# Substitutions in a nanobody against a PadR family regulator

Our target is a PadR family transcriptional regulator from the Patescibacteria group.

Target sequence: MEPFERFKRLNTEGNLWIYILSLGKEEEICDKDIRRLIFEKFSFLPNVFLVKRVLYRLKRNEYIKIGKYKGERAYKTTEKGLRELEEMKRFCHKLLQKV

Starting nanobody, numbered sequentially: QVQLVESGGGLVQAGDSLRLSCAASGRTSSIIVMGWFRQAPGKERERVASIDADDGDTDYADSVKGRFTISRDNAKRTLYLQMNTLKPEDTAVYYCAAIADDDYDYWGQGTQVTVSS

Every structure and every effect on binding that we discuss is computed rather than measured.

## Asp52 to Val and Ala97 to Ser

We begin with the starting nanobody as our template, the best design so far. Its Asp52, in CDR2, touches the target's Val48 and forms a salt bridge with Lys52, while its Ala97, in CDR3, meets the target's Phe49.

Predicted affinity decreases sharply, and the variant cannot be placed reliably. Losing a charge pair could explain this, as could putting a hydroxyl beside an aromatic ring.

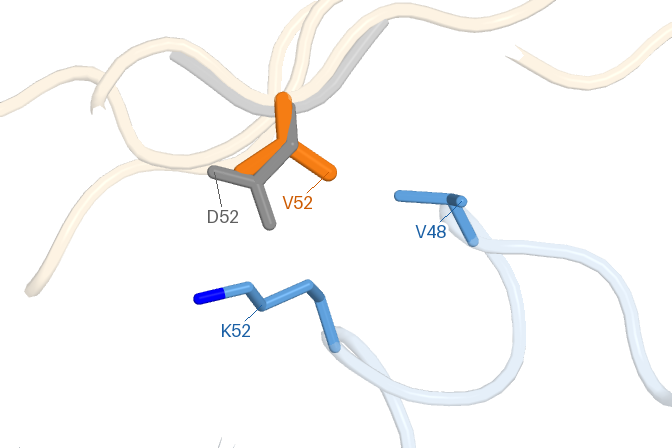
Asp52 to Val, overlaid on the template's pose near target Val48 and Lys52, with the old side chain gray, the new one orange and target residues blue. These views use one predicted model apiece and draw its polar contacts as dashes; only those that persist from model to model count as bonds in the text.

## Ile32 to Leu and Asp59 to Ala

The binder's Ile32, in CDR1, lies against the target's Lys52 and Tyr56. Its Asp59, in CDR2, contacts target Asn47 and Val48 and hydrogen-bonds to the Val48 backbone.

We see a large decrease in predicted affinity, with no dependable pose. Alanine's side chain cannot make that hydrogen bond, though leucine's different branching may also matter.

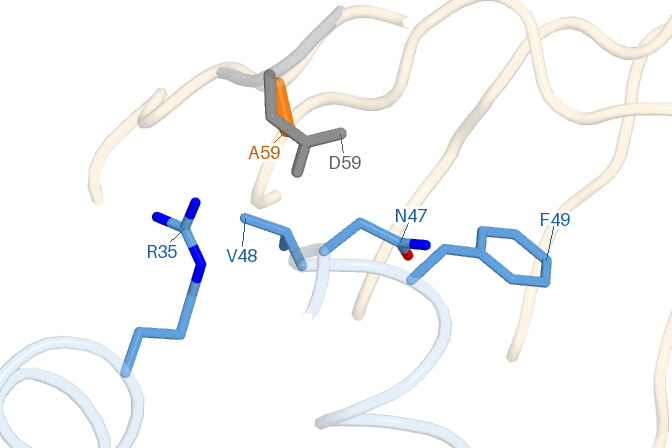
Asp59 to Ala, overlaid on the template's pose near target Asn47 and Val48.

## Asp101 to Gly

Next comes a single substitution in CDR3, where Asp101 only grazes the target's Tyr56.

Predicted affinity decreases steeply, and the binding mode becomes uncertain. So light a contact hardly explains that. Perhaps glycine loosens the loop, or the negative charge matters near this basic surface.

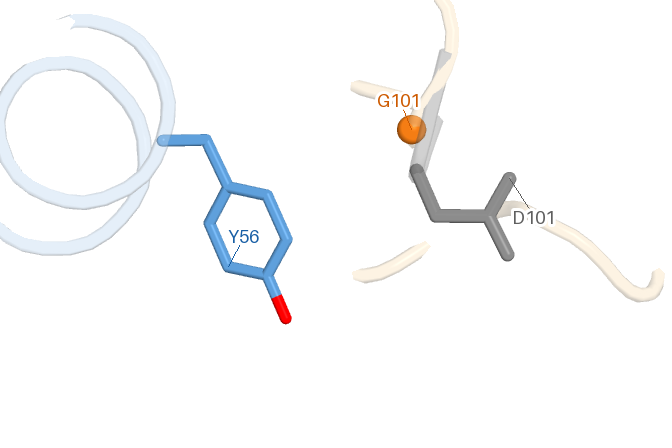
Asp101 to Gly, overlaid on the template's pose beside target Tyr56.

## Asp59 to Gln

Now the binder's Asp59, which bonds to the backbone of target Val48, changes alone.

The decrease in predicted affinity is large, and no convincing pose emerges. Glutamine can form hydrogen bonds, but it is longer and neutral, so this site probably favors aspartate's short reach, its charge, or both.

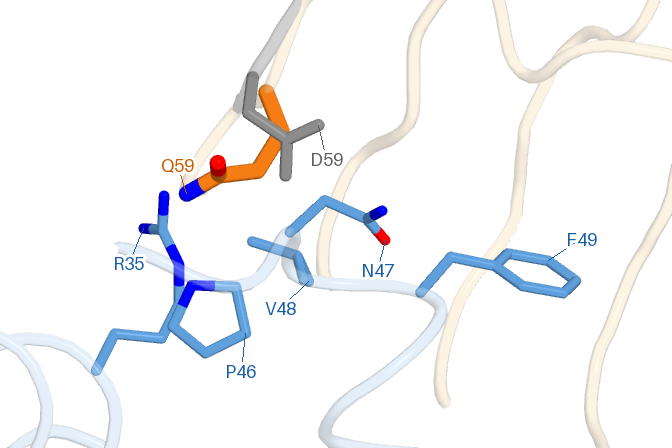
Asp59 to Gln, overlaid on the template's pose near target Asn47, Val48 and Phe49.

## Ser50 to His and Asp103 to Tyr

Ser50, in CDR2, brushes the target's Asn47, Val48 and Phe49. Asp103, in CDR3, rests against the target's Arg60.

This variant shows a strong decrease in predicted affinity, and its placement is unreliable. Histidine may crowd a tight space, while tyrosine removes an acid beside an arginine. We cannot separate the two.

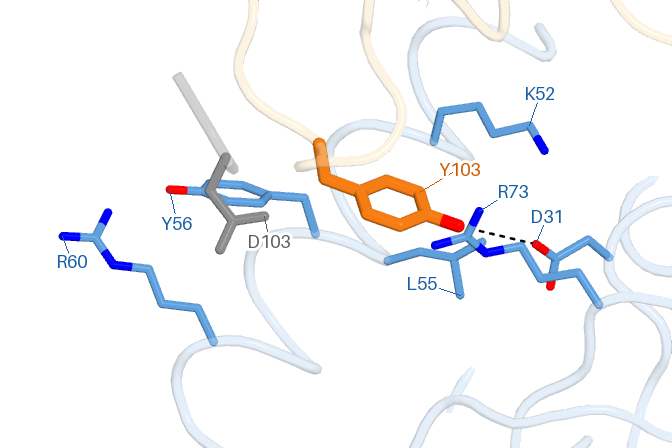
Asp103 to Tyr, with target residues including Tyr56 and Arg60.

## Ile99 to Phe and Asp103 to Leu

Both positions lie in CDR3. Ile99 touches the target's Phe49 and Arg53, and Asp103 touches its Arg60.

Predicted affinity increases greatly, and this variant becomes the template. Phe99 keeps the old partners and adds the target's Lys52 and Tyr56, while Leu103 meets target Tyr56 and Arg60. A broad ring plausibly covers this helix face better than isoleucine, although this pair alone cannot assign the credit.

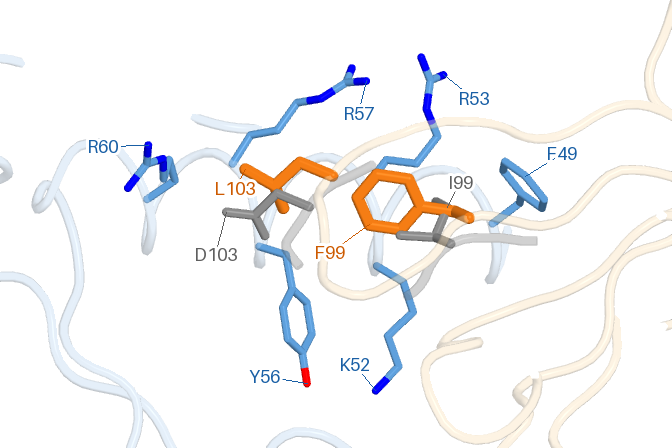
Ile99 to Phe and Asp103 to Leu, with target Phe49, Lys52, Arg53, Tyr56 and Arg60.

## Asp52 to Gln and Ala97 to Leu

In our new template, Asp52 pairs with the target's Lys52, and Ala97 sits against the target's Phe49.

Here predicted affinity decreases heavily, leaving no trustworthy pose. Like valine earlier, glutamine cannot form the salt bridge, and leucine may be too large for alanine's place. Either could be responsible.

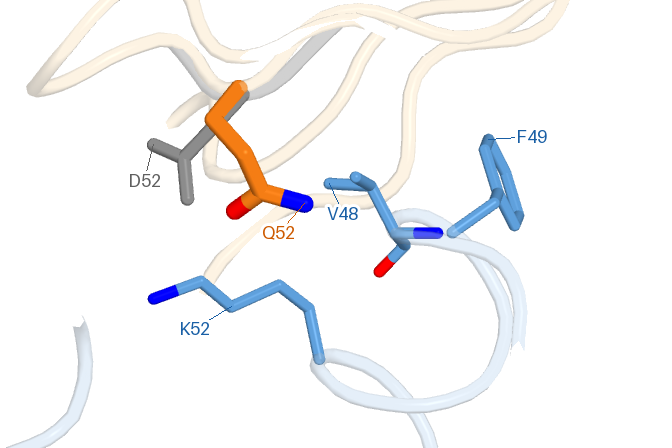
Asp52 to Gln, overlaid on the template's pose near target Val48, Phe49 and Lys52.

## Ile51 to Met and Ala98 to Gly

Ile51, in CDR2, has only a glancing contact with target Val48, as does Ala98, in CDR3, with target Phe49.

The result is a large decrease in predicted affinity and an unresolved binding mode. The contacts offer little explanation, so these residues may instead support the nanobody's own loops.

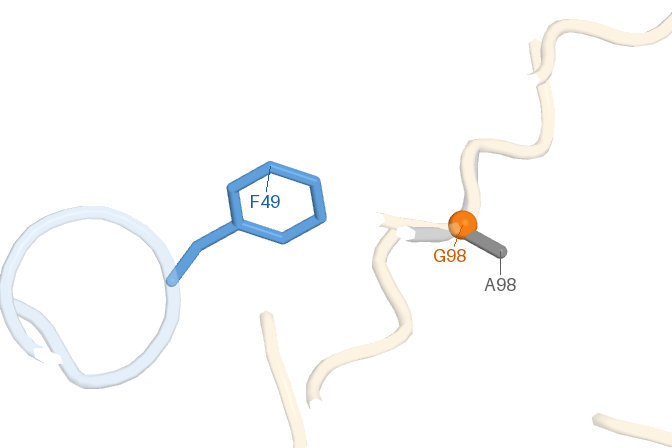
Ala98 to Gly, overlaid on the template's pose beside target Phe49.

## Thr58 to Tyr and Asp105 to Trp

Thr58, in CDR2, skims the target's Arg35 and Val48. Asp105, in CDR3, forms a salt bridge with the target's Arg53.

Predicted affinity decreases by a wide margin, and the complex is poorly defined. Tryptophan gives up the charge pair, a plausible cost, but both substitutions also add considerable bulk.

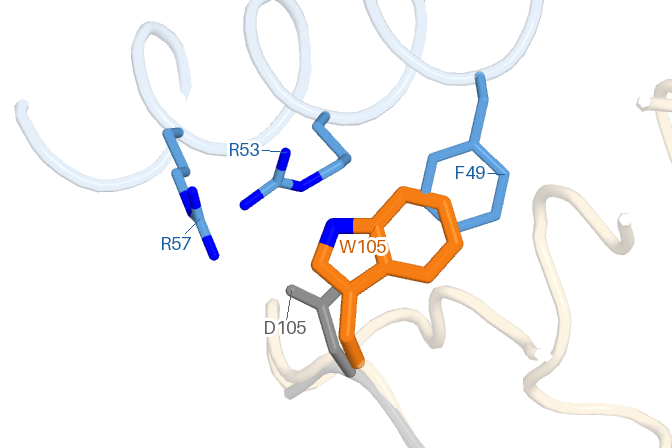
Asp105 to Trp, overlaid on the template's pose near target Phe49, Arg53 and Arg57.

## Asp57 to Glu and Tyr104 to His

Asp57, in CDR2, makes a salt bridge with the target's Arg35 and touches its Val48. Tyr104, in CDR3, has no lasting contact with the target.

Predicted affinity increases, and we carry both substitutions forward. Glu57 keeps both interactions and also lies along Arg35, so the longer acid may reach that arginine more comfortably. His104 makes no lasting contact either, but could contribute indirectly.

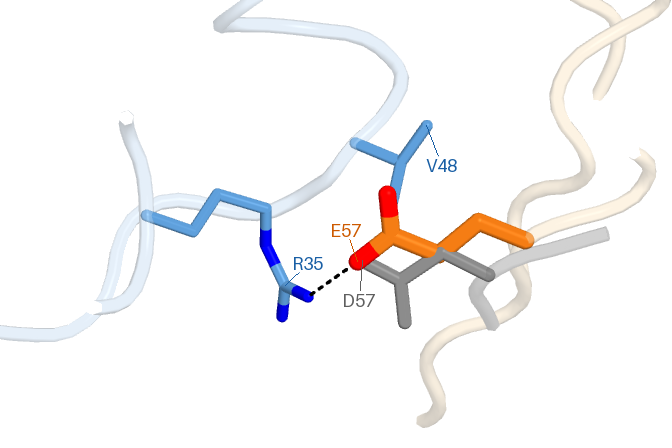
Asp57 to Glu, with target Arg35 and Val48.

## Asp54 to Gln and Asp59 to Tyr

In CDR2, Asp54 pairs with the target's Arg73, while Asp59 touches target Asn47 and Val48 and bonds to the latter's backbone.

We find a large decrease in predicted affinity. Gln54 has no stable partner, and Tyr59 retains only the Val48 contact, without the hydrogen bond. Some contacts appear elsewhere, but the binder's Glu57 loses its salt bridge, and its Ile32 and Val33 each lose a contact. Removing these acids probably unsettles the wider interface.

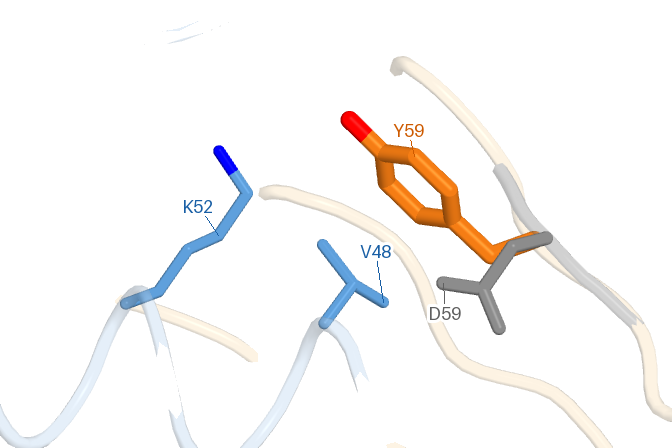
Asp59 to Tyr, with the template overlaid on the variant's pose near target Val48 and Lys52.

## Ile32 to Thr and Phe99 to Trp

The binder's Ile32 rests on target Lys52 and Tyr56. Its Phe99 now spans target Phe49, Lys52, Arg53, Tyr56 and Arg57.

Predicted affinity decreases drastically, with no credible pose. Threonine offers less nonpolar surface, and tryptophan may overfill a space that suits phenylalanine.

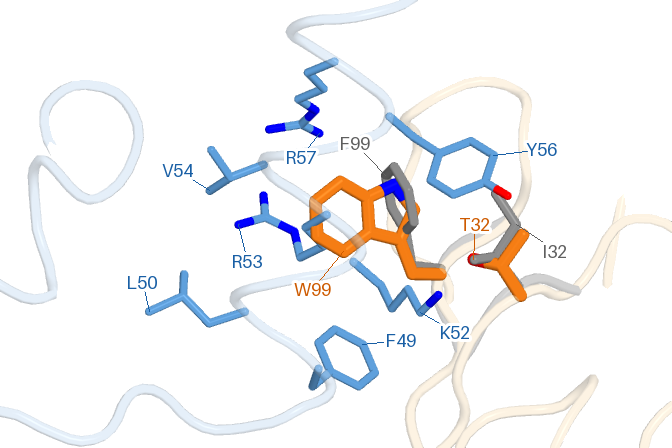
Phe99 to Trp and Ile32 to Thr, overlaid on the template's pose near target Phe49, Lys52, Arg53 and Tyr56.

## Ala98 to Leu and Leu103 to Val

The binder's Ala98 lightly touches target Phe49. Its Leu103 contacts target Tyr56, Arg57 and Arg60, and its backbone hydrogen-bonds to Arg57.

A large decrease in predicted affinity follows. Leu98 still only grazes Phe49. Val103 keeps the arginines but loses Tyr56 and the hydrogen bond, although the binder's Asp105 gains a salt bridge to target Arg57. Valine may fit poorly, or Leu98 may disturb the loop.

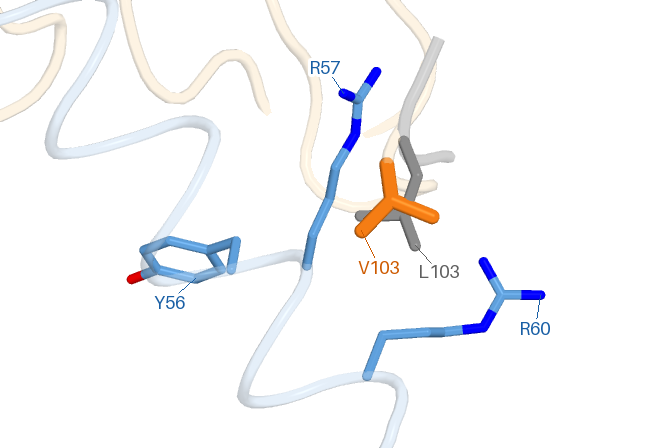
Leu103 to Val, with target Tyr56, Arg57 and Arg60.

## Leu103 to Asp

This substitution restores the binder's original residue where Leu103 meets target Tyr56, Arg57 and Arg60.

Predicted affinity increases, giving us a new template. Asp103 touches Tyr56 and forms salt bridges with both arginines, which likely outweigh the lost backbone bond. Elsewhere, the binder's Ser50 gains contact with target Val48, its Asp52 with target Lys52, and its Asp101 backbone bonds to target Tyr56. Since aspartate beats leucine here, Phe99 probably drove the earlier gain.

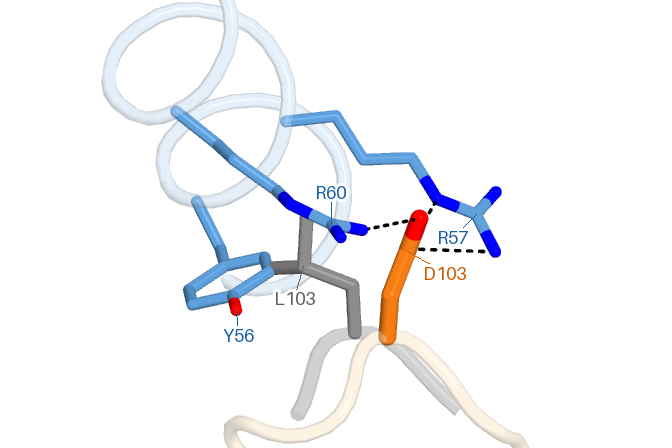
Leu103 to Asp, with target Tyr56, Arg57 and Arg60.

## Ser50 to Phe and Asp105 to Trp

The binder's Ser50 now nestles against target Val48 and Phe49, and its Asp105 pairs with target Arg53.

For this variant, predicted affinity decreases severely, and the pose is in doubt. A ring may not fit at position 50, as we suspected with histidine, and tryptophan again removes a salt bridge.

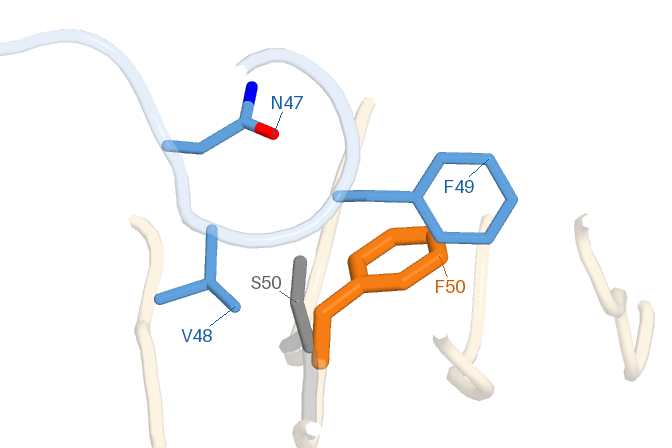
Ser50 to Phe, overlaid on the template's pose near target Asn47, Val48 and Phe49.

## Asp103 to Phe and Asp105 to Ile

The binder's Asp103 pairs with target Arg57 and Arg60, and its Asp105 with target Arg53.

Predicted affinity decreases a great deal. Phe103 touches target Tyr56 and Arg60, and Ile105 touches target Phe49 and Arg53, but the salt bridges are gone. So is one between the binder's Glu44 and target Arg9. Nonpolar contact seems a poor replacement for charge pairing here.

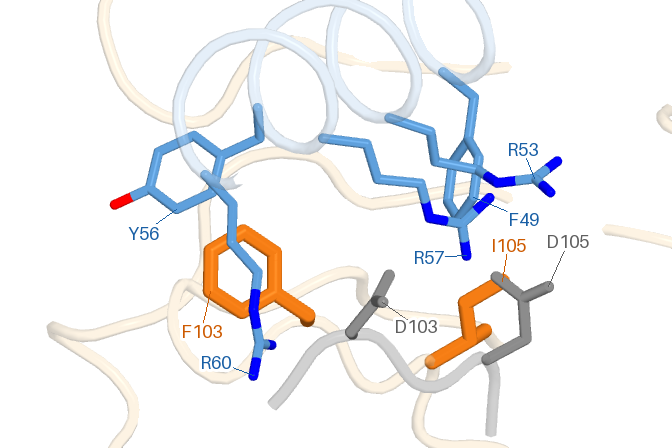
Asp103 to Phe and Asp105 to Ile, with target Phe49, Arg53, Tyr56, Arg57 and Arg60.

## What the predictions favor

Our best design comes from the Leu103 to Asp variant. It differs from the start by Asp57 to Glu, Ile99 to Phe and Tyr104 to His, with a confidently modelled interface and far higher predicted affinity.

Final sequence: QVQLVESGGGLVQAGDSLRLSCAASGRTSSIIVMGWFRQAPGKERERVASIDADDGETDYADSVKGRFTISRDNAKRTLYLQMNTLKPEDTAVYYCAAFADDDHDYWGQGTQVTVSS

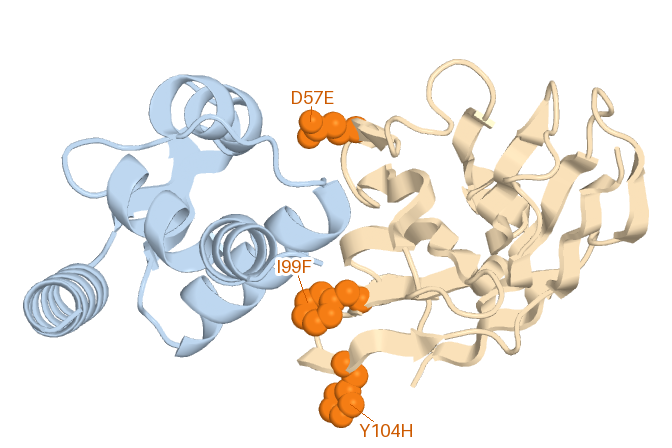
The final complex, with the target pale blue, the binder pale orange and side chains that differ from the start as orange spheres.

The predictions favor a fitted nonpolar center. The binder's Val33, Phe37, Ala97 and Phe99 gather around the target's Phe49, while its Ile32 and Phe99 cover the target's Tyr56.

Around that center, they favor acids facing basic residues: binder Glu44 with target Arg9, Asp52 with Lys52, Glu57 with Arg35, Asp103 with Arg57 and Arg60, and Asp105 with Arg53. They also favor keeping the binder's Asp59, for the target's Val48 backbone, and its Asp101, beside target Tyr56.

They disfavor trading these acids for neutral side chains, and introducing glycine into CDR3. With less certainty, because those substitutions came in pairs, they also disfavor enlarging the binder's Ser50, Ala97 or Ala98, or going beyond phenylalanine at position 99.